The target is a 2Fe-2S ferredoxin-type domain from Cyanophyceae: MNKKLCKISFEQNYPDIHLNKNDNLSEYLTIQNSPILFGCRTGICGTCLVSIKGDIPPPSEEEKEILEIFAPENPQARLACQIQLTNDIEISPLT

The starting binder is a 94-residue minibinder: NNNMYMRGIKNILVYLARVVGEGAVRDVRRMVDRRRREVESGELTADIVREIFREGYRIMLKNDPRRARRLERIVEAQLAMDDDTLMRFALKMQ

Modelled complex:
């Protein structure tokens, strides 16, 4: 089976990171290797709010409720701890 | 060199204006200014940040109770973060 790595790109100051498909970003991204901060990791607190580009599954209805509060007009807004990593993405913090 | 306390406060106020609403920011700013004189070093602490988030929630509850109820779980999760994570969140907001 071909192990496909997904590339995570950031705007600047951070090298690209490669993770396996479906790896949980919150387990691998740290304050040393990314600009993304994780708090509750349950999709509630908004700490990991990001703008994201990439062909990845849409947010759940529960995530959409949180996003409506934090970023109601931003179709690229996601909670990084809730992302299912299925393709290359470019992410940056919104908070 | 720049006063980290004042930079952190500015970041938090921008965040609160977006989440709570610009109408509530004046009251939160007044409370923050009062707390600044109580902090001997002028240092922003996790306790001050929690107080700011609680005050933002109280103002929202007064002015827009339906939206406040939607925010309750979010605020509780933010207040439950450990000090280091909360401070990084507060200083990173911009």
């Amino acid at each position: 089976m071909n192990k496909k790595l997904c590339k995570i790109s950031f705007e600047q100051n951070y090298p690209d990171i490669h993770l396996n498909k479906n790896d949980n970003l919150s387990e691998y991204l740290t304050i040393q290797n990314s600009p993304i901060l994780f708090g509750c990791r349950t999709g509630i607190c908004g700490t990991c709010l990001v703008s994201i580009k990439g062909d990845i599954p849409p947010p759940s209805e529960e995530e959409k409720e949180i996003l409506e509060i934090f970023a109601p007009e931003n179709p690229q807004a996601r909670l990084a701890c809730q992302i299912q990593l299925t393709n290359d993405i470019e992410i940056s913090p919104l908070t | 060199n720049n006063n980290m306390y004042m930079r952190g406060i500015k970041n938090i106020l921008v965040y609160l204006a977006r989440v709570v609403g610009e109408g509530a920011v004046r009251d939160v700013r007044r409370m923050v200014d009062r707390r600044r004189r109580e902090v001997e070093s002028g240092e922003l602490t996790a306790d001050i940040v929690r107080e700011i988030f609680r005050e933002g929630y109280r103002i929202m509850l007064k002015n827009d109770p339906r939206r406040a109820r939607r925010l309750e779980r979010i605020v509780e999760a933010q207040l439950a973060m450990d000090d280091d994570t909360l401070m990084r969140f507060a200083l990173k907001m911009q």

The site on the target combines a hydrophobic helical patch (Ile66, Ile69, Phe70) with a loop running from Leu37 to Cys48. The binder's first and fourth helices meet the patch, and its fourth and fifth meet the loop. Nothing here was measured: structures and outcomes alike come from structure prediction. Each design is compared with the baseline, the best so far.

Does binding get worse or better with M81F? Worse, the model predicts. The binder's Met81, in a loop, only grazes the target's Gly39 and Thr47. With Phe the complex has no reliable pose, perhaps because a rigid ring fits less easily than a flexible chain.

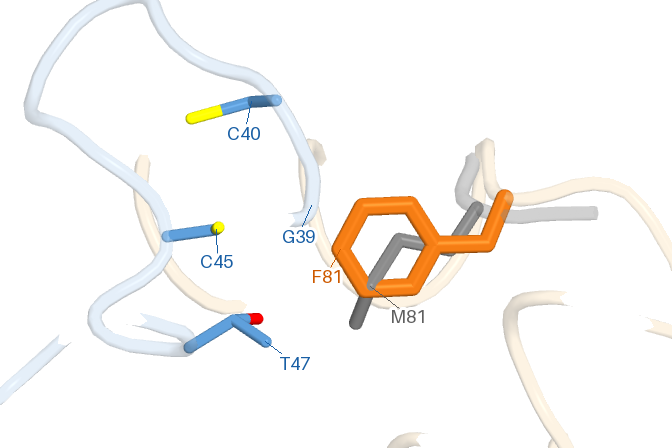
M81F overlaid on the baseline pose near Gly39 and Thr47, with the old side chain gray, the new one orange and target residues blue. In every panel, a dashed line is a polar contact in that particular model; the discussion ignores those that don't recur across predictions.

What does R70H do to affinity? It is predicted to reduce it. The binder's Arg70, on helix 4, brushes the target's Glu65, Glu68 and Ile69. His yields no dependable pose; being shorter and mostly neutral, it may forfeit attraction to the two glutamates.

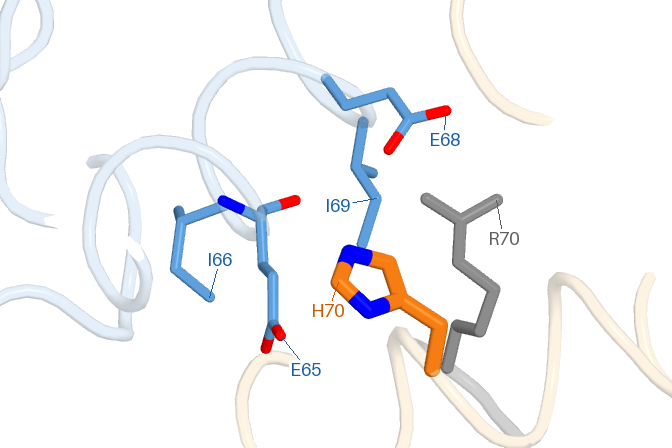
R70H overlaid on the baseline pose beside the target's Glu65, Glu68 and Ile69.

How would you describe the impact of R88G on binding? Negative, in the model. Arg88, on binder helix 5, rests against the target's Ile31 and Leu37. Gly leaves the placement uncertain, plausibly because it removes that packing and loosens the helix.

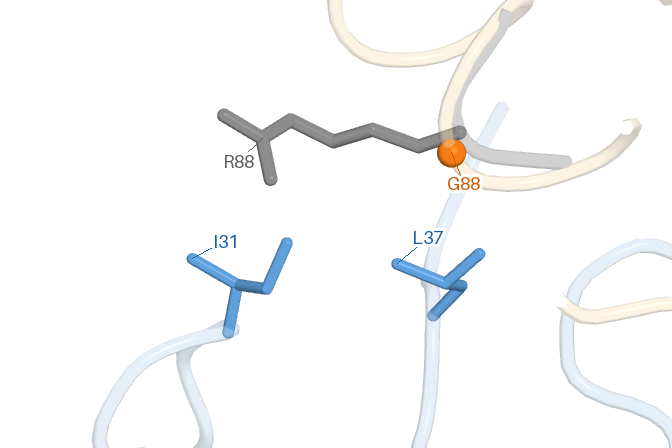
R88G with the target's Ile31 and Leu37.

Judge R88F+F89L: does binding drop? Yes, it is expected to. Besides replacing Arg88, this design shrinks the binder's Phe89, which lies against the target's Thr47. No convincing pose emerges, and the two effects cannot be separated.

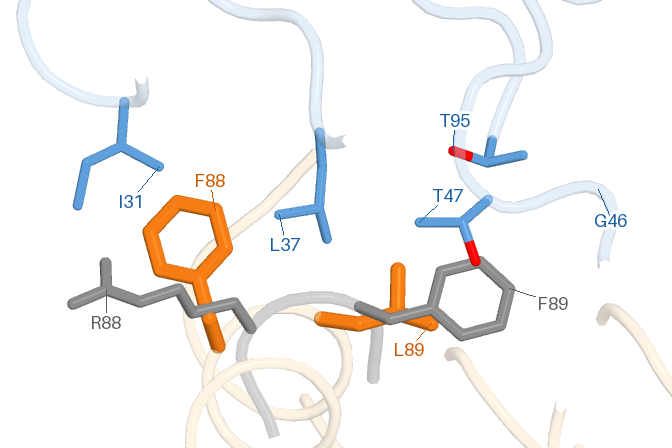
R88F+F89L overlaid on the baseline pose near the target's Ile31, Leu37 and Thr47.

What happens to binding with R73I+M81I? The prediction is that it goes down. The binder's Arg73, on helix 4, skims the target's Ile44 and Ile66, and Met81 is similarly peripheral. Both become branched hydrophobes and the pose turns uncertain; such faint contacts do not explain why.

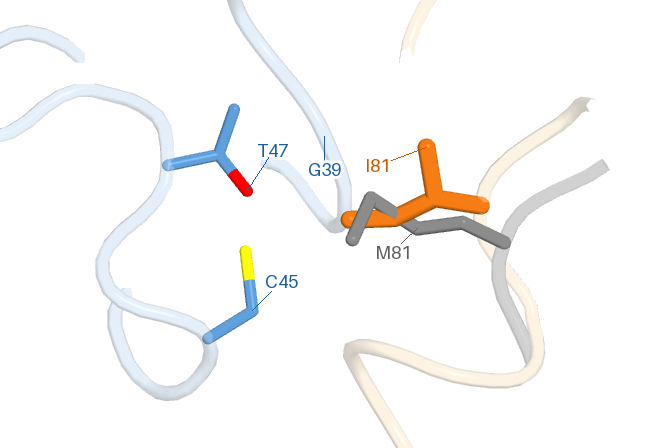
M81I with the target's Gly39, Cys45 and Thr47.

Should I74Y be kept or avoided? Avoided, as predicted binding drops. Ile74, on binder helix 4, nestles among the target's Ile44, Cys45, Ile66, Ile69 and Phe70. Tyr gives no trustworthy pose, and its polar-tipped ring is probably too bulky here.

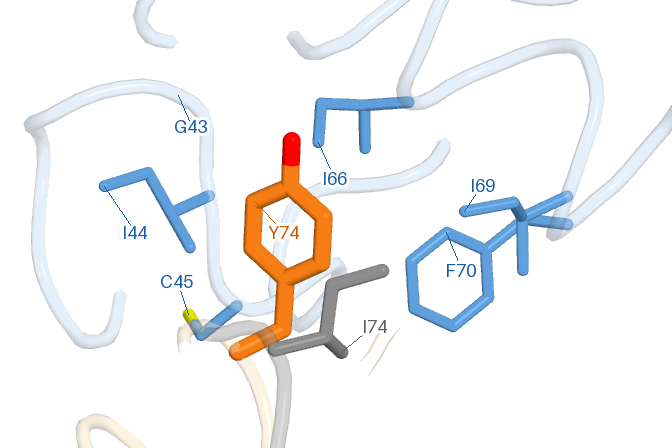
I74Y overlaid on the baseline pose among the target's Ile44, Cys45, Ile66, Ile69 and Phe70.

Does binding get worse or better with I74M? Neither, by prediction. Met keeps the target's Ile44, Cys45 and Phe70 but gives up Ile66 and Ile69. Elsewhere, the binder's Met81 settles against Thr47, while its Lys92 loses a hydrogen bond to the target's Pro35 backbone. The changes seem to cancel, and Ile74 stays.

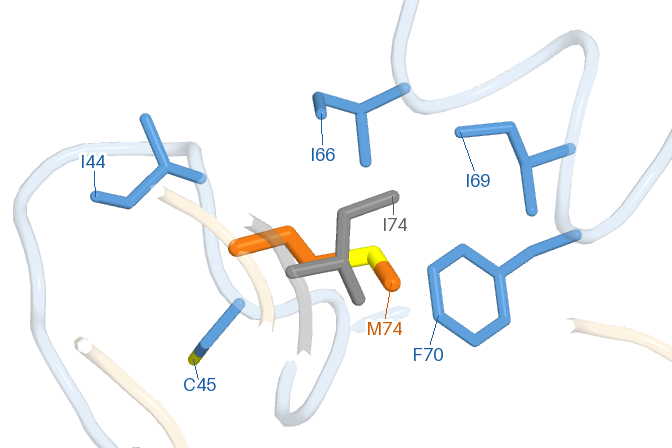
I74M with the target's Ile44, Cys45, Ile66, Ile69 and Phe70.

What does I74L do to affinity? It lowers the predicted affinity, and no firm pose replaces the packing of Ile74. Leu matches Ile in size but branches farther from the backbone. Shape therefore seems to matter: flexible Met can adapt where Leu and Tyr apparently cannot.

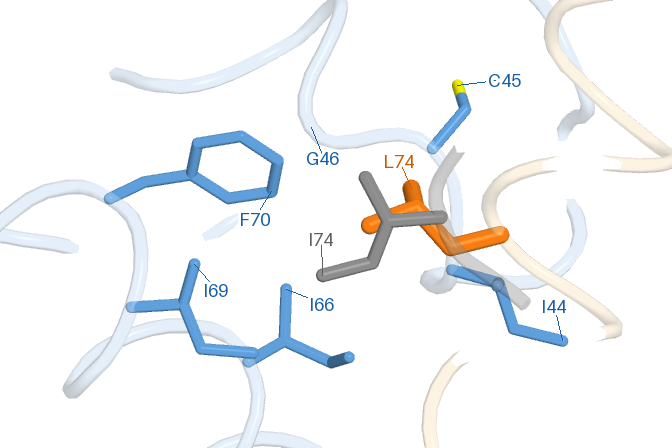
I74L with the target's Ile44, Cys45, Ile66, Ile69 and Phe70.

How would you describe the impact of R88P? Strongly positive, in the model, and this becomes the baseline. Pro keeps contact with the target's Leu37 and releases Ile31. The binder's Leu16 now meets Phe70, its Val19 meets Ile69, and its Lys92 hydrogen-bonds to the Thr47 backbone. In exchange, binder Leu71 leaves Ile69, and Ile74 leaves Cys45 and Ile69. Pro often disrupts helices, but here its compact, rigid ring may reseat helix 5 in a way Gly and Phe would not.

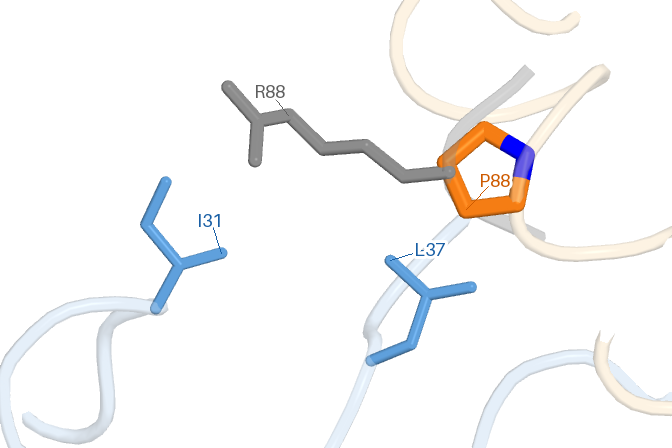
R88P with the target's Ile31 and Leu37.

Judge K92R+M93F: does binding drop? Yes, the computed drop is steep, with no reliable pose. On binder helix 5, Lys92 bonds to the backbone of the target's Thr47 and Leu49, while Met93 has no lasting contact. Arg's broad, flat tip may not fit where Lys does, though Phe93 could also be responsible.

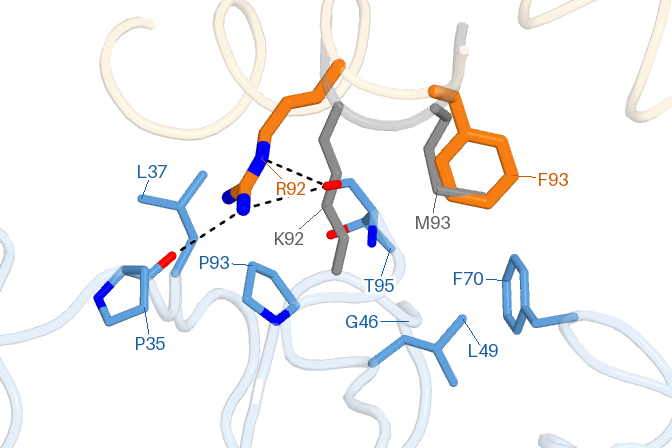
K92R+M93F with target residues including Leu37, Leu49 and Thr95.

What happens to binding with T85V? It is predicted to go up, and the edit joins the baseline. Thr85, on binder helix 5, lightly touches the target's Leu37, Phe38 and Gly39. Val keeps these and adds a brush with Thr47, and the binder's Met93 comes to rest on Thr95. Swapping a hydroxyl for a methyl preserves the shape and probably suits the hydrophobic neighbors.

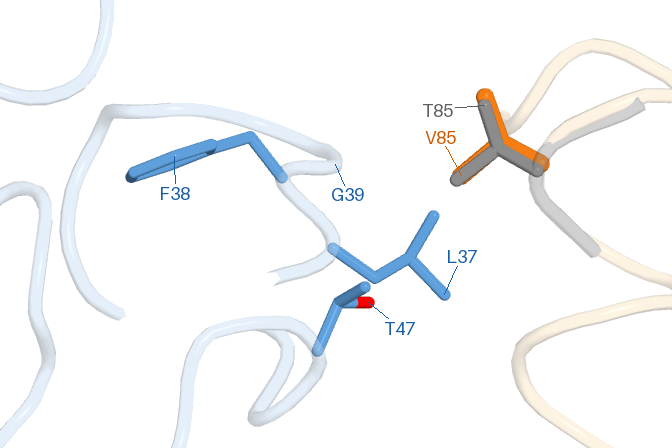
T85V with the target's Leu37, Phe38, Gly39 and Thr47.

Should V85A be kept or avoided? Avoided, as modelled binding falls sharply. Of Val's light contacts, Ala retains only the target's Phe38. The branched side chain evidently fills useful space, however loosely it touches.

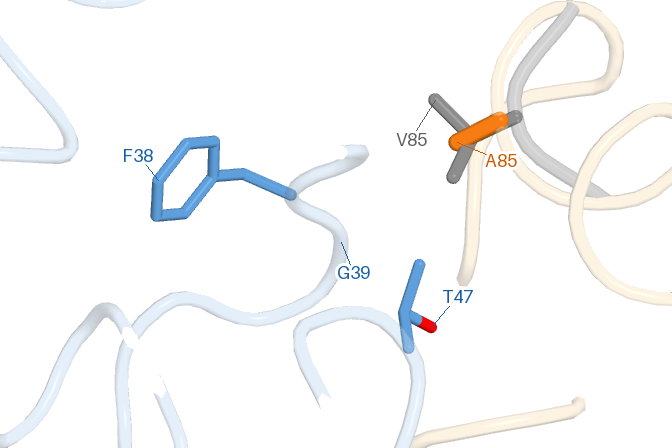
V85A with the target's Phe38, Gly39 and Thr47.

Does binding get worse or better with Y15F+K92L? Much worse, the model predicts, and the pose is unresolved. Tyr15, on binder helix 1, leans on the target's Ile69 and Phe70, and Lys92 now bonds to the backbone of Thr47, Leu49 and Leu94. Phe preserves the ring, whereas Leu's side chain cannot hydrogen-bond, making K92L the likelier cause, though it is not tested alone.

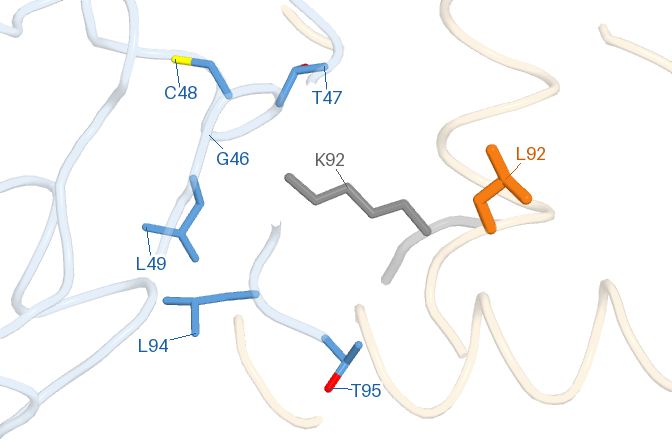
K92L with the target's Thr47, Leu49 and Leu94.

What does V85F+K92I do to affinity? It greatly reduces predicted affinity, leaving no credible pose. Ile cannot supply Lys92's hydrogen bonds, and Phe may crowd the target loop that Val85 just touches. Either edit could account for the loss.

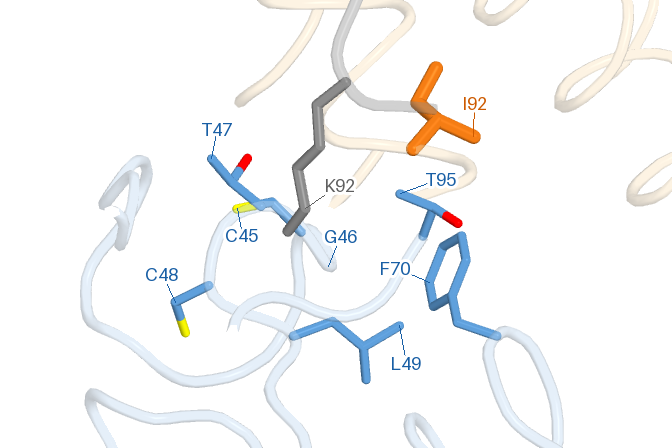
K92I overlaid on the baseline pose near the target's Thr47, Cys48 and Leu49.

How would you describe the impact of L16V? Strongly negative, by prediction. Leu16, on binder helix 1, presses against the target's Phe70, and with Val the pose becomes uncertain. Val is shorter and less at home in a helix, so it may weaken that contact or the binder's own fold.

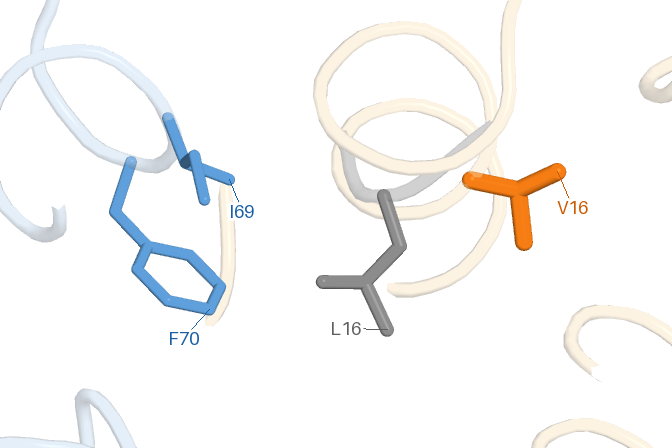
L16V overlaid on the baseline pose beside the target's Ile69 and Phe70.

Judge Y15K+Q78H: does binding drop? No, it is predicted to climb greatly, and both edits are kept. The binder's Lys15 gives up Tyr's contact with the target's Ile69, but still lies along Phe70 and adds hydrogen bonds to the backbone of Phe70 and Thr95. His78, on helix 4, touches Cys45 and bonds to its backbone just as Gln did. The binder's Lys92 picks up Leu37, while Leu16 leaves Phe70. The new bonds suggest that Lys15 helps, but neither edit is isolated.

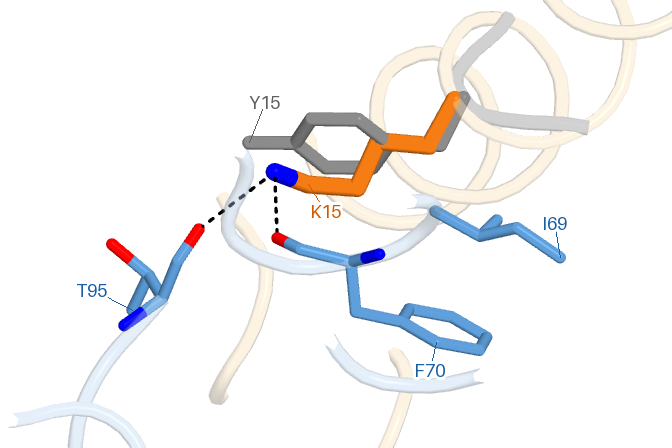
Y15K with the target's Ile69, Phe70 and Thr95.

The best design overall carries Y15K+Q78H+T85V+R88P and is predicted to bind far better than the start, with a confidently modelled interface: NNNMYMRGIKNILVKLARVVGEGAVRDVRRMVDRRRREVESGELTADIVREIFREGYRIMLKNDPRRARRLERIVEAHLAMDDDVLMPFALKMQ

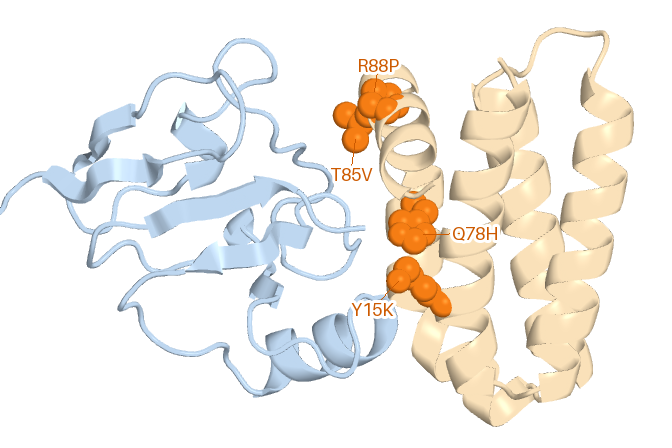
The final complex, with the target pale blue, the binder pale orange and the side chains that differ from the start as orange spheres.

For this target, the predictions favor snug hydrophobic packing combined with hydrogen bonds to exposed backbone. The target's Ile66, Ile69 and Phe70 are covered by the binder's Val19 and Ile74, with Met tolerated at 74. The target loop takes compact side chains at binder positions 88 (Pro, against Leu37) and 85 (Val), along with Ala77 on Ile44, Met81 on Cys45 and Phe89 on Gly46 and Thr47. Binder Met93 covers Thr95.

The hydrogen bonds come from the binder's Lys92 (to Thr47, Leu49 and Leu94), Lys15 (to Phe70 and Thr95) and His78 (to Cys45, which Gln also reaches). Lys appears well suited because its long chain packs while its charged tip can reach several backbone oxygens.

The predictions disfavor Tyr or Leu at binder position 74, Phe at 81, Gly at 88, Ala at 85, His at 70 and Val at 16. Every design that replaces Lys92 also fares far worse, although each carries a second edit.